The starting design is an 89-residue minibinder that finds no reliable placement on its target, a sequence from the arginyl-tRNA synthetase of Mesonia.

Target: MLFNVSYRNPKITNTINQTVGLPFTLKERFALKGIGSGKLYINSSSIEIHNLLVLDSYLNVCNIEIRPDGIILGFRSLLESYALIIPYYQLKIYKGKAEEYSIYGNKHFVKIKADSPKIHRFMKKTLALKADHSSSSNQGYY

Starting design: EDLSKKLKGKTTIKNPFPEGNDVLLALLLPKKNKIVFVMAEKKGDKADIKVFDKDDKELDPKKVSKAVKFDPKTNSLTIDAKELLKLIQ

Predicted starting complex, target first:
Amino acid sequence: MLFNVSYRNPKITNTINQTVGLPFTLKERFALKGIGSGKLYINSSSIEIHNLLVLDSYLNVCNIEIRPDGIILGFRSLLESYALIIPYYQLKIYKGKAEEYSIYGNKHFVKIKADSPKIHRFMKKTLALKADHSSSSNQGYY
Amino acid sequence: EDLSKKLKGKTTIKNPFPEGNDVLLALLLPKKNKIVFVMAEKKGDKADIKVFDKDDKELDPKKVSKAVKFDPKTNSLTIDAKELLKLIQ
């Protein structure tokens, strides 16, 4: 699900929280050693995201926030903020190249540059949360 | 108990490289606080395989070769949970 989140909208906020869970508490964020990816450079994306990104030629960047039941991939276009909401059961993370991750959520995808150990550590953390979530459902994904 | 299954044998992941030649997998072993990361790169009929613990420490490659195997004929990774547990204890 892709939303414009530039202004607080209770319906959108509720949908996000129902889809990926509530924000981690401060105690949980400390235990996780942070919940955000920092800046990620986008190499390519699915058409709807791509069309928004080309409107703002200065920024091909996103960030990822982890939630209990999924992730939020945020990016900006023309001073507006967008969020791609992906529950763990829809989330697929592939490493197709040595310095790239592909992040899929239903019909949407973003391929990000993985040029630092910090990015690899964040992706491992995300996959660990997905794996722990999936083990409770007996689906067999890793 | 139902949140934590003890894997006793081998798990086979078919087509582990859906896009290109690299994969990163997170495996939740029978104990909840034991997770490993399998990083593999397909090179022809072989795969370079590395395994990391939760702290991003690479495990002994000789022991990893016993725990994680690539079969090029079936395009699959076979993961032995018992061998992996020996590496992180």
């Amino acid at each position: 699900m892709l939303f414009n989140v530039s202004y607080r909208n209770p319906k959108i906020t509720n949908t996000i929280n129902q889809t990926v869970g509530l924000p981690f508490t401060l105690k949980e964020r400390f235990a996780l050693k942070g919940i955000g990816s920092g800046k990620l450079y986008i190499n390519s994306s699915s058409i709807e995201i791509h069309n928004l990104l080309v409107l703002d030629s200065y920024l091909n960047v996103c960030n990822i926030e982890i939630r209990p039941d999924g992730i939020i991939l945020g990016f900006r276009s023309l001073l507006e903020s967008y969020a791609l909401i992906i529950p763990y059961y829809q989330l697929k993370i592939y490493k197709g190249k040595a310095e790239e991750y592909s992040i899929y959520g239903n019909k949407h995808f973003v391929k990000i540059k993985a040029d630092s150990p910090k990015i690899h550590r964040f992706m491992k953390k995300t996959l660990a949360l997905k794996a722990d979530h999936s083990s409770s459902s007996n689906q067999g994904y890793y | 108990e139902d949140l934590s299954k003890k894997l006793k044998g081998k798990t086979t992941i078919k087509n582990p490289f859906p896009e290109g030649n690299d994969v990163l997998l997170a495996l939740l072993l029978p104990k909840k606080n034991k997770i490993v990361f399998v990083m593999a790169e397909k090179k022809g009929d072989k795969a370079d395989i590395k395994v990391f613990d939760k702290d991003d420490k690479e495990l002994d490659p000789k022991k990893v070769s016993k725990a994680v195997k690539f079969d090029p004929k079936t395009n699959s990774l076979t993961i032995d949970a018992k061998e992996l547990l020996k590496l992180i204890q």

Every structure and binding outcome here comes from computational prediction, not measurement. Substitutions are always in the binder, and each candidate is built from and compared with the current lead, initially the starting design.

Q: Loop residue E19 has no assignable target partner. How is the thermodynamic favourability of binding affected by E to K at position 19?

A: It is predicted to go down. The charge is reversed, but the binder remains unplaced, so no contact explains the decline.

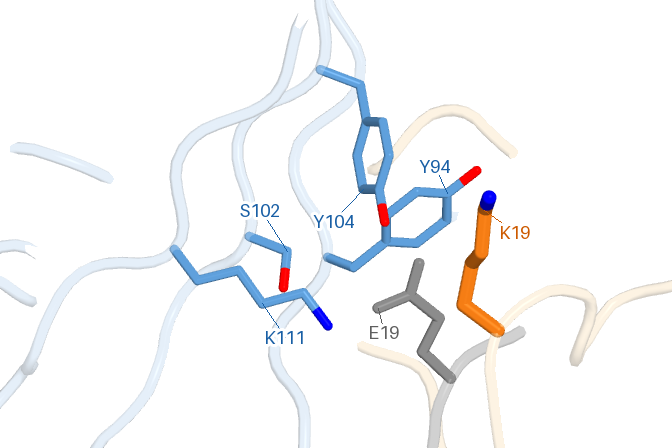
E to K at position 19, with the old side chain gray, the new one orange, and target Y94, S102, Y104 and K111 blue. The close-ups each come from a single predicted structure, whose polar contacts are dashed; a bond that most other predictions lack is treated as absent in the text.

Q: V23, in the third strand, likewise has no defined partner. Does V to Y at position 23 sort as stronger binder, weaker binder, or no change?

A: Weaker binder, by prediction. Tyrosine may be too bulky here, but without a settled complex the cause stays open.

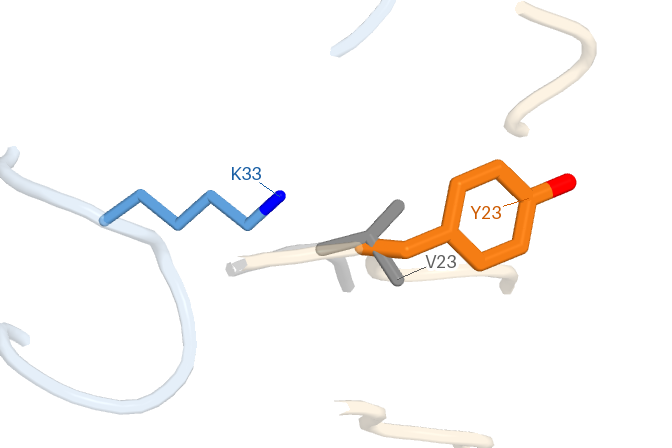
V to Y at position 23 near target K33, with the old binder overlaid on the new pose.

Q: K5 lies in the first strand, its contacts also unknown. Does K to M at position 5 sacrifice binding strength?

A: No, predicted strength improves, and this candidate becomes the current lead. The binder now takes a definite position, although M5 makes no consistent target contact. Removing a positive charge may ease the approach to a lysine-rich surface.

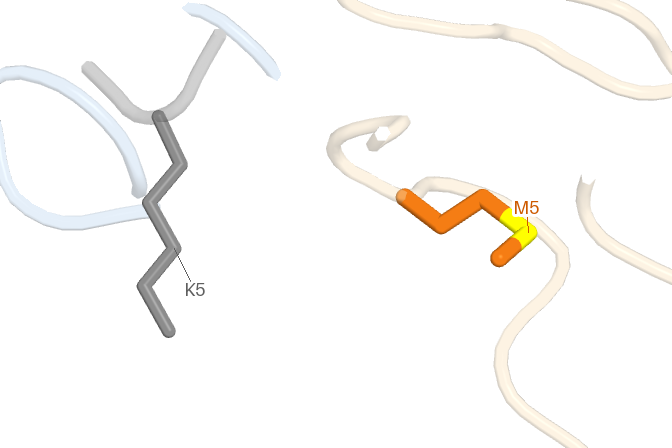
K to M at position 5, with the old binder overlaid on the new pose and no target residue close enough to show.

Q: In the binder's loops, K31 grazes target Y142, while D56 rests against target R121 and forms a salt bridge with K124. Could K to Y at position 31 with D to E at position 56 weaken the interaction?

A: Yes, it is predicted to weaken, and the placement becomes uncertain. Glutamate keeps the charge, but its extra length may misalign the salt bridge; the tyrosine could equally be responsible.

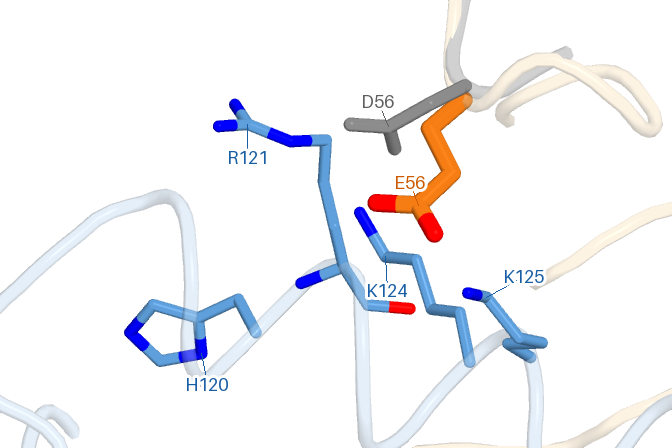
D to E at position 56, overlaid on the earlier pose beside target R121 and K124.

Q: M39, in the fourth strand, lies against target K95. How does M to E at position 39 affect the favourability of binding?

A: It is essentially unaffected in the model, so the current lead stays. E39 forms a salt bridge with target K124, and binder S4 gains hydrogen bonds to the target backbone at L127 and A131. However, binder D22 loses its packing and salt bridge with target K95, so gains and losses may cancel.

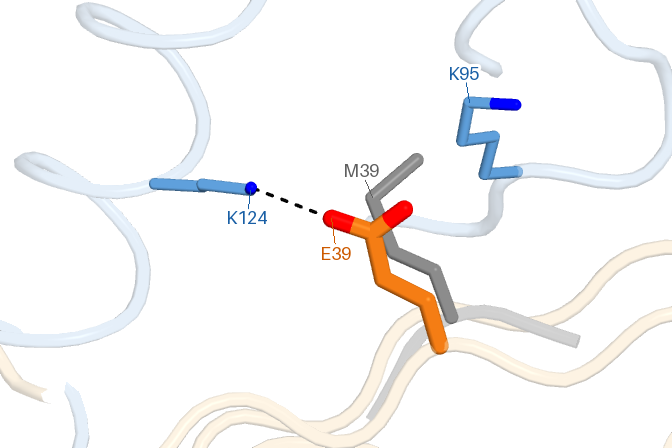
M to E at position 39, with target K95 and K124.

Q: Binder K6 contacts target Y141 and Y142, loop residue P18 meets target Y94, and strand residues A26 and F52 respectively touch target L127 and skim K124. Consider K to R at position 6, P to S at position 18, A to M at position 26 and F to L at position 52 together: stronger binder, weaker binder, or no change?

A: A much weaker predicted binder, with no dependable placement. Methionine may crowd target L127, and serine offers Y94 less nonpolar surface than proline, but the effects cannot be separated.

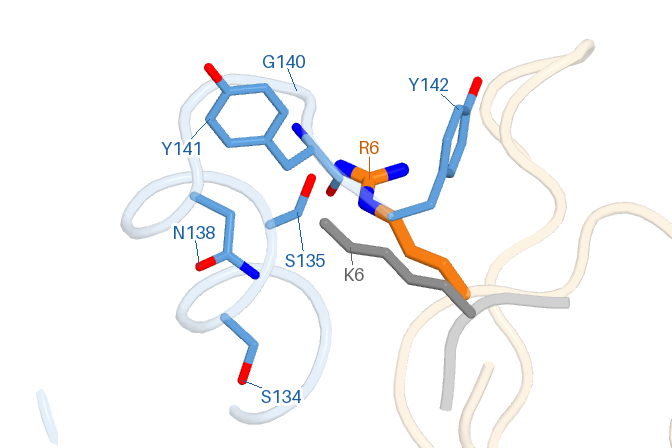
K to R at position 6, overlaid on the earlier pose beside target N138, Y141 and Y142.

Q: Third-strand D22 lies along the target's K95 to A98 loop, with a salt bridge to K95 and hydrogen bonds to the G96 and A98 backbone. Binder M39 also touches K95, while L25 and K32 have no stable partners. Does combining D to M at position 22, L to I at position 25, K to M at position 32 and M to E at position 39 sacrifice binding strength?

A: No, predicted strength improves greatly, and all four enter the current lead. M22 keeps the backbone bond to target G96 and packs along G96 to A98, while E39 takes over the K95 salt bridge. I25 and M32 make no lasting contact. The binder shifts, bringing F37 onto target L127 as L24 and A26 leave it. E39 alone was neutral, so the gain presumably needs at least one of the other substitutions.

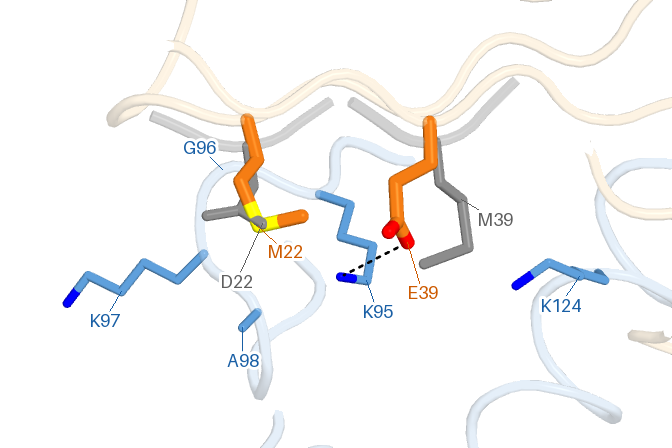
D to M at position 22 and M to E at position 39, with target K95 to A98 and K124.

Q: In the binder's loops, K8 brushes target Y142, G9 has no regular partner, and E19 packs against target Y94 and Y104 and hydrogen-bonds to S102 and Y104. M22 holds the target's G96 loop. Could K to Y at position 8, G to Y at position 9, E to M at position 19 and M to W at position 22 weaken the interaction?

A: Yes, the prediction is far weaker. Neither new tyrosine engages, M19 keeps only target Y94, and binder N21 and W22 lack the earlier backbone bonds to target G96. Added hydrophobic bulk apparently cannot replace these hydrogen bonds.

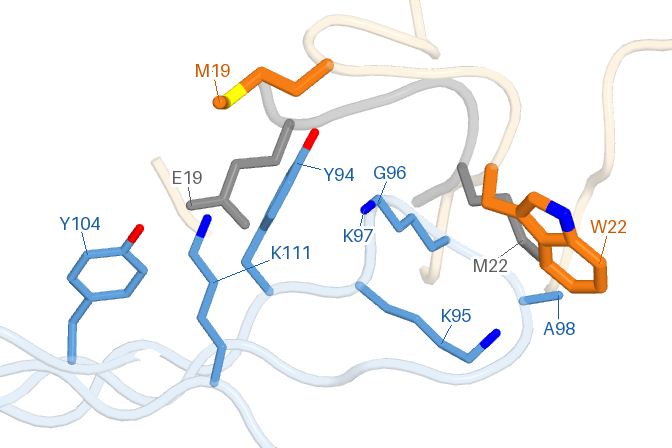
E to M at position 19 and M to W at position 22, with target Y94 to A98 and Y104.

Q: Strand residue L28 only skims target A131, D132 and S135, while fourth-strand F37 sits on the target helix at K124, L127 and A128. How is the favourability of binding affected by L to N at position 28 with F to H at position 37?

A: It is predicted to go up, and both join the current lead. N28 and H37 hydrogen-bond to the target backbone at A131 and K124 respectively. The binder shifts, returning L24 to target L127. Polar groups able to reach the helix backbone seem to suit this patch, though neither substitution is tested alone.

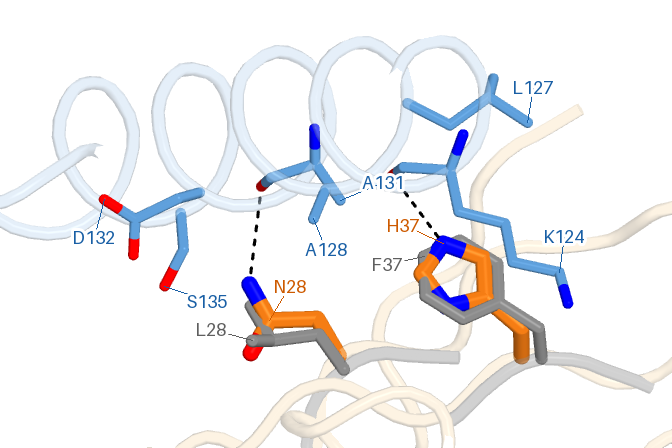
L to N at position 28 and F to H at position 37, with target K124, L127, A128 and A131.

Q: Binder H37 and fifth-strand F52 both lean on target K124, with H37 also bonding to its backbone. Which bin fits H to D at position 37 with F to Q at position 52: stronger, weaker, or no change?

A: Much weaker, as modelled, and the binder loses its defined position. An acid near lysine looks attractive, but aspartate cannot donate a hydrogen bond as histidine can, and removing both rings probably costs packing.

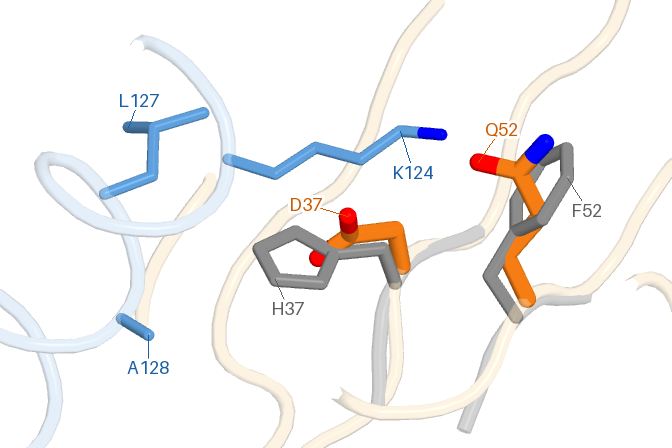
H to D at position 37 and F to Q at position 52, overlaid on the earlier pose beside target K124, L127 and A128.

Q: Loop residue P30 has no persistent contact, and fourth-strand I35 touches target A128 and D132. Does P to E at position 30 with I to V at position 35 sacrifice binding strength?

A: No, computed strength improves greatly, and this becomes the current lead. E30 stays unengaged, and V35 touches only target A128. The binder resettles, with L3 on target Y94 and S4 against target K130 and bonded to the L127 backbone. A smaller side chain or a more flexible loop may permit this fit.

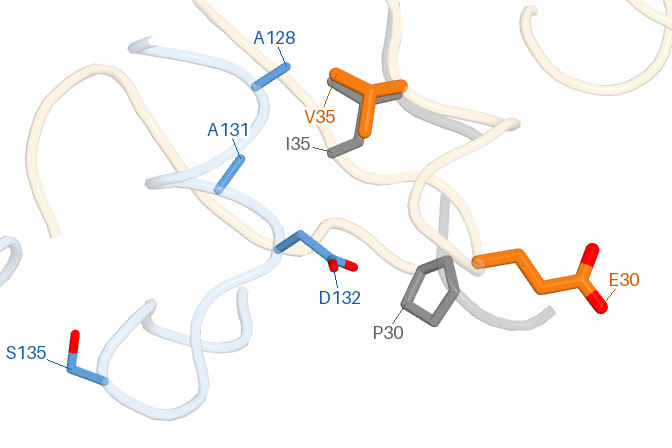
P to E at position 30 and I to V at position 35, with target A128, A131, D132 and S135.

Q: Binder L3 touches target Y94, and V35 touches target A128. Along the target's tail, binder K6 hydrogen-bonds to H133, S136, S137 and Q139, and second-strand K10 pairs backbones with Y141. Could L to Y at position 3, K to H at position 6, K to L at position 10 and V to I at position 35 weaken the interaction?

A: Yes, weakening is predicted. Y3, L10 and I35 keep the same partners, but H6 bonds to the target backbone at A131 instead of H133. Binder M32 also loses packing it had acquired on target A128 and L129. Either change could contribute.

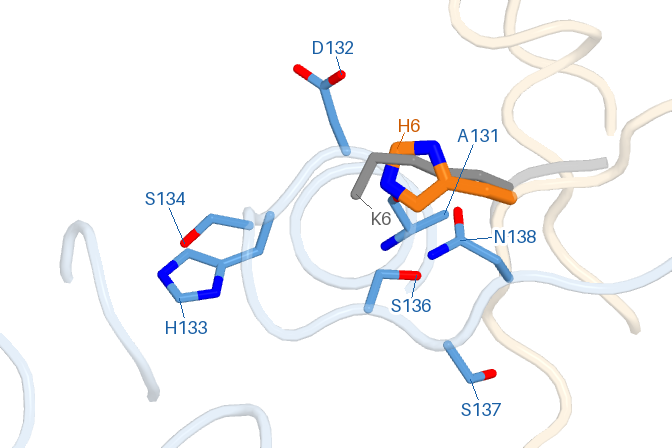
K to H at position 6, with target A131, H133, S136, S137 and N138.

Q: Binder E19 bonds to target S102 and Y104 and forms a salt bridge with K111. Binder V23 pairs backbones with target K95, A26 meets target L127, and K31 grazes target D132. How does binding favourability respond to E to N at position 19, V to D at position 23, A to L at position 26 and K to R at position 31?

A: It falls sharply in the prediction, leaving no reliable arrangement. Asparagine cannot form the salt bridge, aspartate suits strands poorly, and leucine may crowd the target helix; any of these could matter.

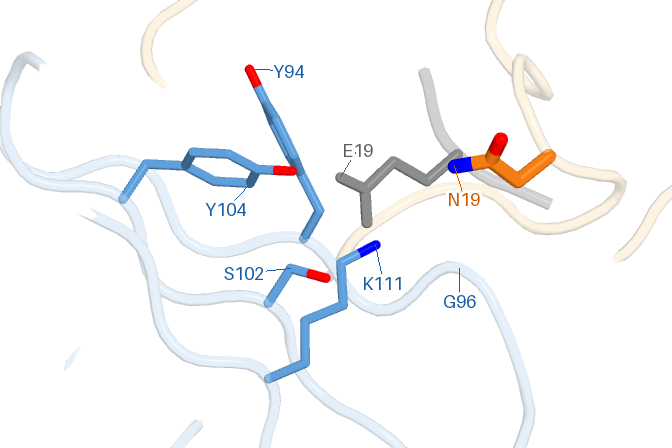
E to N at position 19, overlaid on the earlier pose beside target Y94, S102, Y104 and K111.

Q: The binder's terminal E1 has no fixed partner, and K31 scarcely reaches target D132. Is E to N at position 1 with K to P at position 31 stronger, weaker, or no change?

A: Weaker, by prediction, even though the N1 backbone bonds to target Y94. Binder M22 and L24 leave target K95, and M32 leaves target A128. Proline may distort the loop carrying M32, though its effect is not isolated.

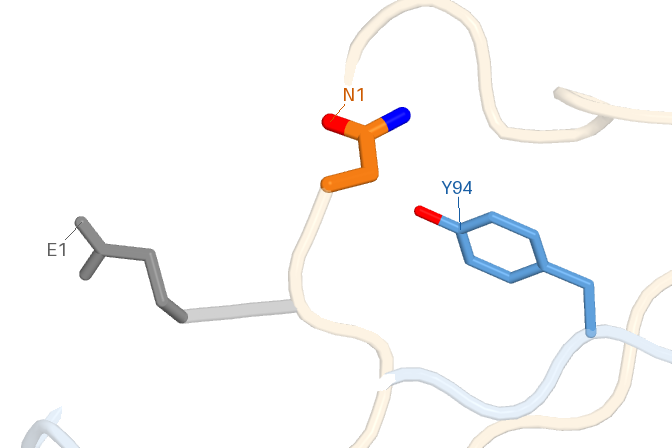
E to N at position 1 near target Y94, with the old binder overlaid on the new pose.

Q: Binder D2 forms a salt bridge with target K130, and A26 rests on target L127. Does D to N at position 2 with A to E at position 26 sacrifice binding strength?

A: Yes, much predicted strength is sacrificed, along with any clear placement. Plausibly, one substitution removes a charge pair while the other pushes a charge against a hydrophobic side chain.

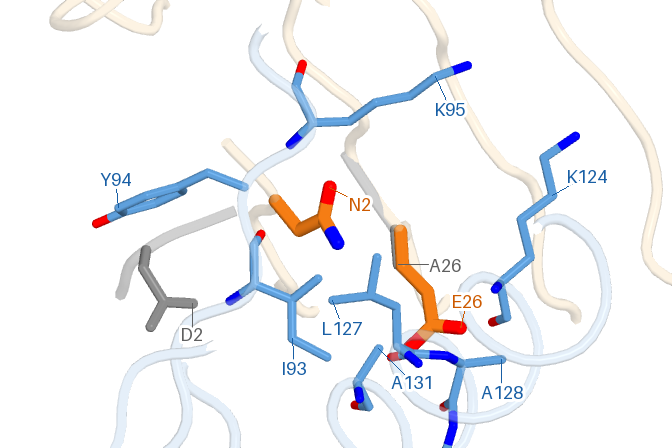
D to N at position 2 and A to E at position 26, overlaid on the earlier pose beside target Y94, K124, L127 and A131.

Q: Binder M5 now lies against target Q139, while K6 hydrogen-bonds along the tail and touches target N138. Could M to H at position 5 with K to L at position 6 weaken the interaction?

A: Yes, severely, according to the model. The binder shifts, leaving H5 only brushing target Y141 and L6 brushing target S135, and binder S4 loses its bonds to the helix. Even backbone pairing seems to depend on the side chains that position this strand.

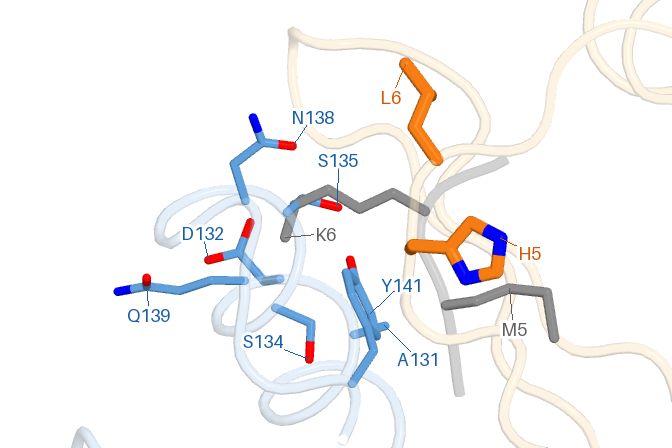
M to H at position 5 and K to L at position 6, with target S135, N138, Q139 and Y141.

Q: Binder K10 pairs backbones with target Y141, as N21 and M22 do with target G96, and K82 in the binder's second helix touches target Y142. How is binding favourability affected by K to G at position 10, N to D at position 21, M to Q at position 22 and K to A at position 82?

A: It is computed to drop steeply. D21 and Q22 keep the G96 bonds, and Q22 adds others to target K95 and A98. But G10 and A82 disengage, and binder K6 loses contacts with target H133, S137 and N138. A loosened tail is the likelier explanation.

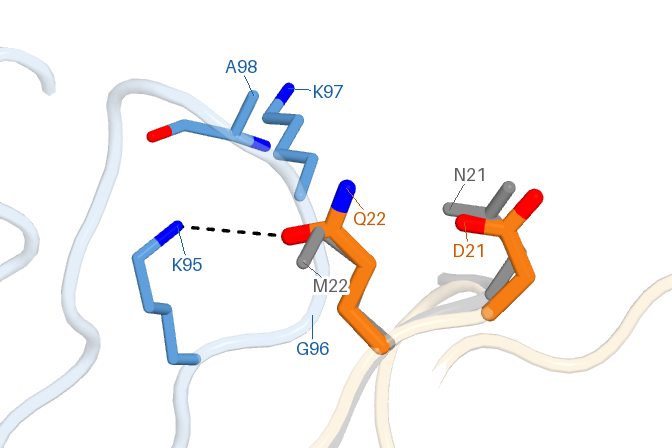
N to D at position 21 and M to Q at position 22, with target K95 to A98.

Q: Binder E19 engages target S102, Y104 and K111, while M32 covers target A128, L129 and D132. Binder H37 bonds to the target's K124 backbone, and E39 pairs with target K95. Where do E to F at position 19, M to K at position 32, H to F at position 37 and E to D at position 39 together belong: stronger, weaker, or no change?

A: Far weaker, as predicted. F19 and F37 touch target Y94 and K124 respectively, but their rings cannot supply the former hydrogen bonds. K32 disengages, and the shorter D39 hardly reaches target K95. These losses probably add up.

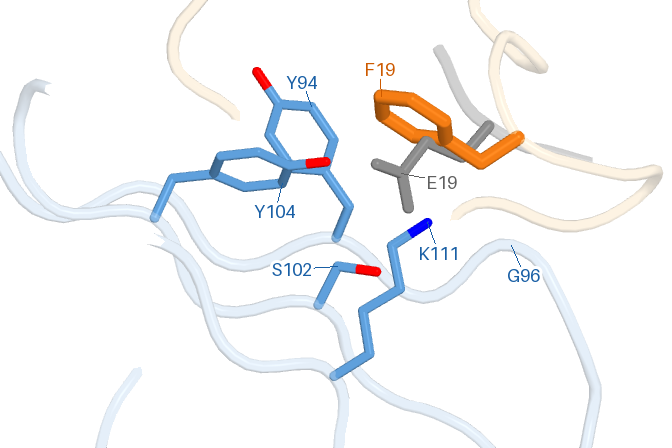
E to F at position 19, with target Y94, S102, Y104 and K111.

The best design overall is the eleventh candidate, predicted to bind far better than the start and with a confidently modelled interface. It carries M5, M22, I25, N28, E30, M32, V35, H37 and E39.

Final design: EDLSMKLKGKTTIKNPFPEGNMVLIALNLEKMNKVVHVEAEKKGDKADIKVFDKDDKELDPKKVSKAVKFDPKTNSLTIDAKELLKLIQ

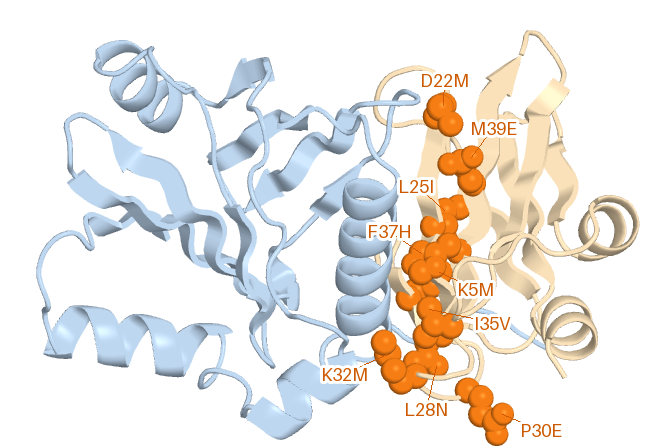
The final complex, with the target pale blue, the binder pale orange and side chains that differ from the start as orange spheres.

The predictions favour a binder that holds three target regions together, although most individual preferences are inferred from grouped substitutions. Around target Y94 to K111, they favour backbone pairing through binder positions 21 to 23, methionine packing at 22, and glutamates at 19 and 39 that reach target K111 and K95.

On the target helix, they favour hydrophobic L24 and M32, small A26 and V35, and hydrogen-bonding S4, N28 and H37, flanked by acidic D2 and D56 opposite target K130 and K124. Along the target's tail, they favour backbone pairing through binder K6, K8 and K10, with K82 against target Y142 and methionine rather than lysine at position 5, the only improvement shown in isolation.

The predictions disfavour candidates that enlarge A26, remove the acid at 19, replace K6 or H37, or otherwise loosen the tail. New contacts elsewhere offer no assurance of better predicted binding when established backbone pairing is lost.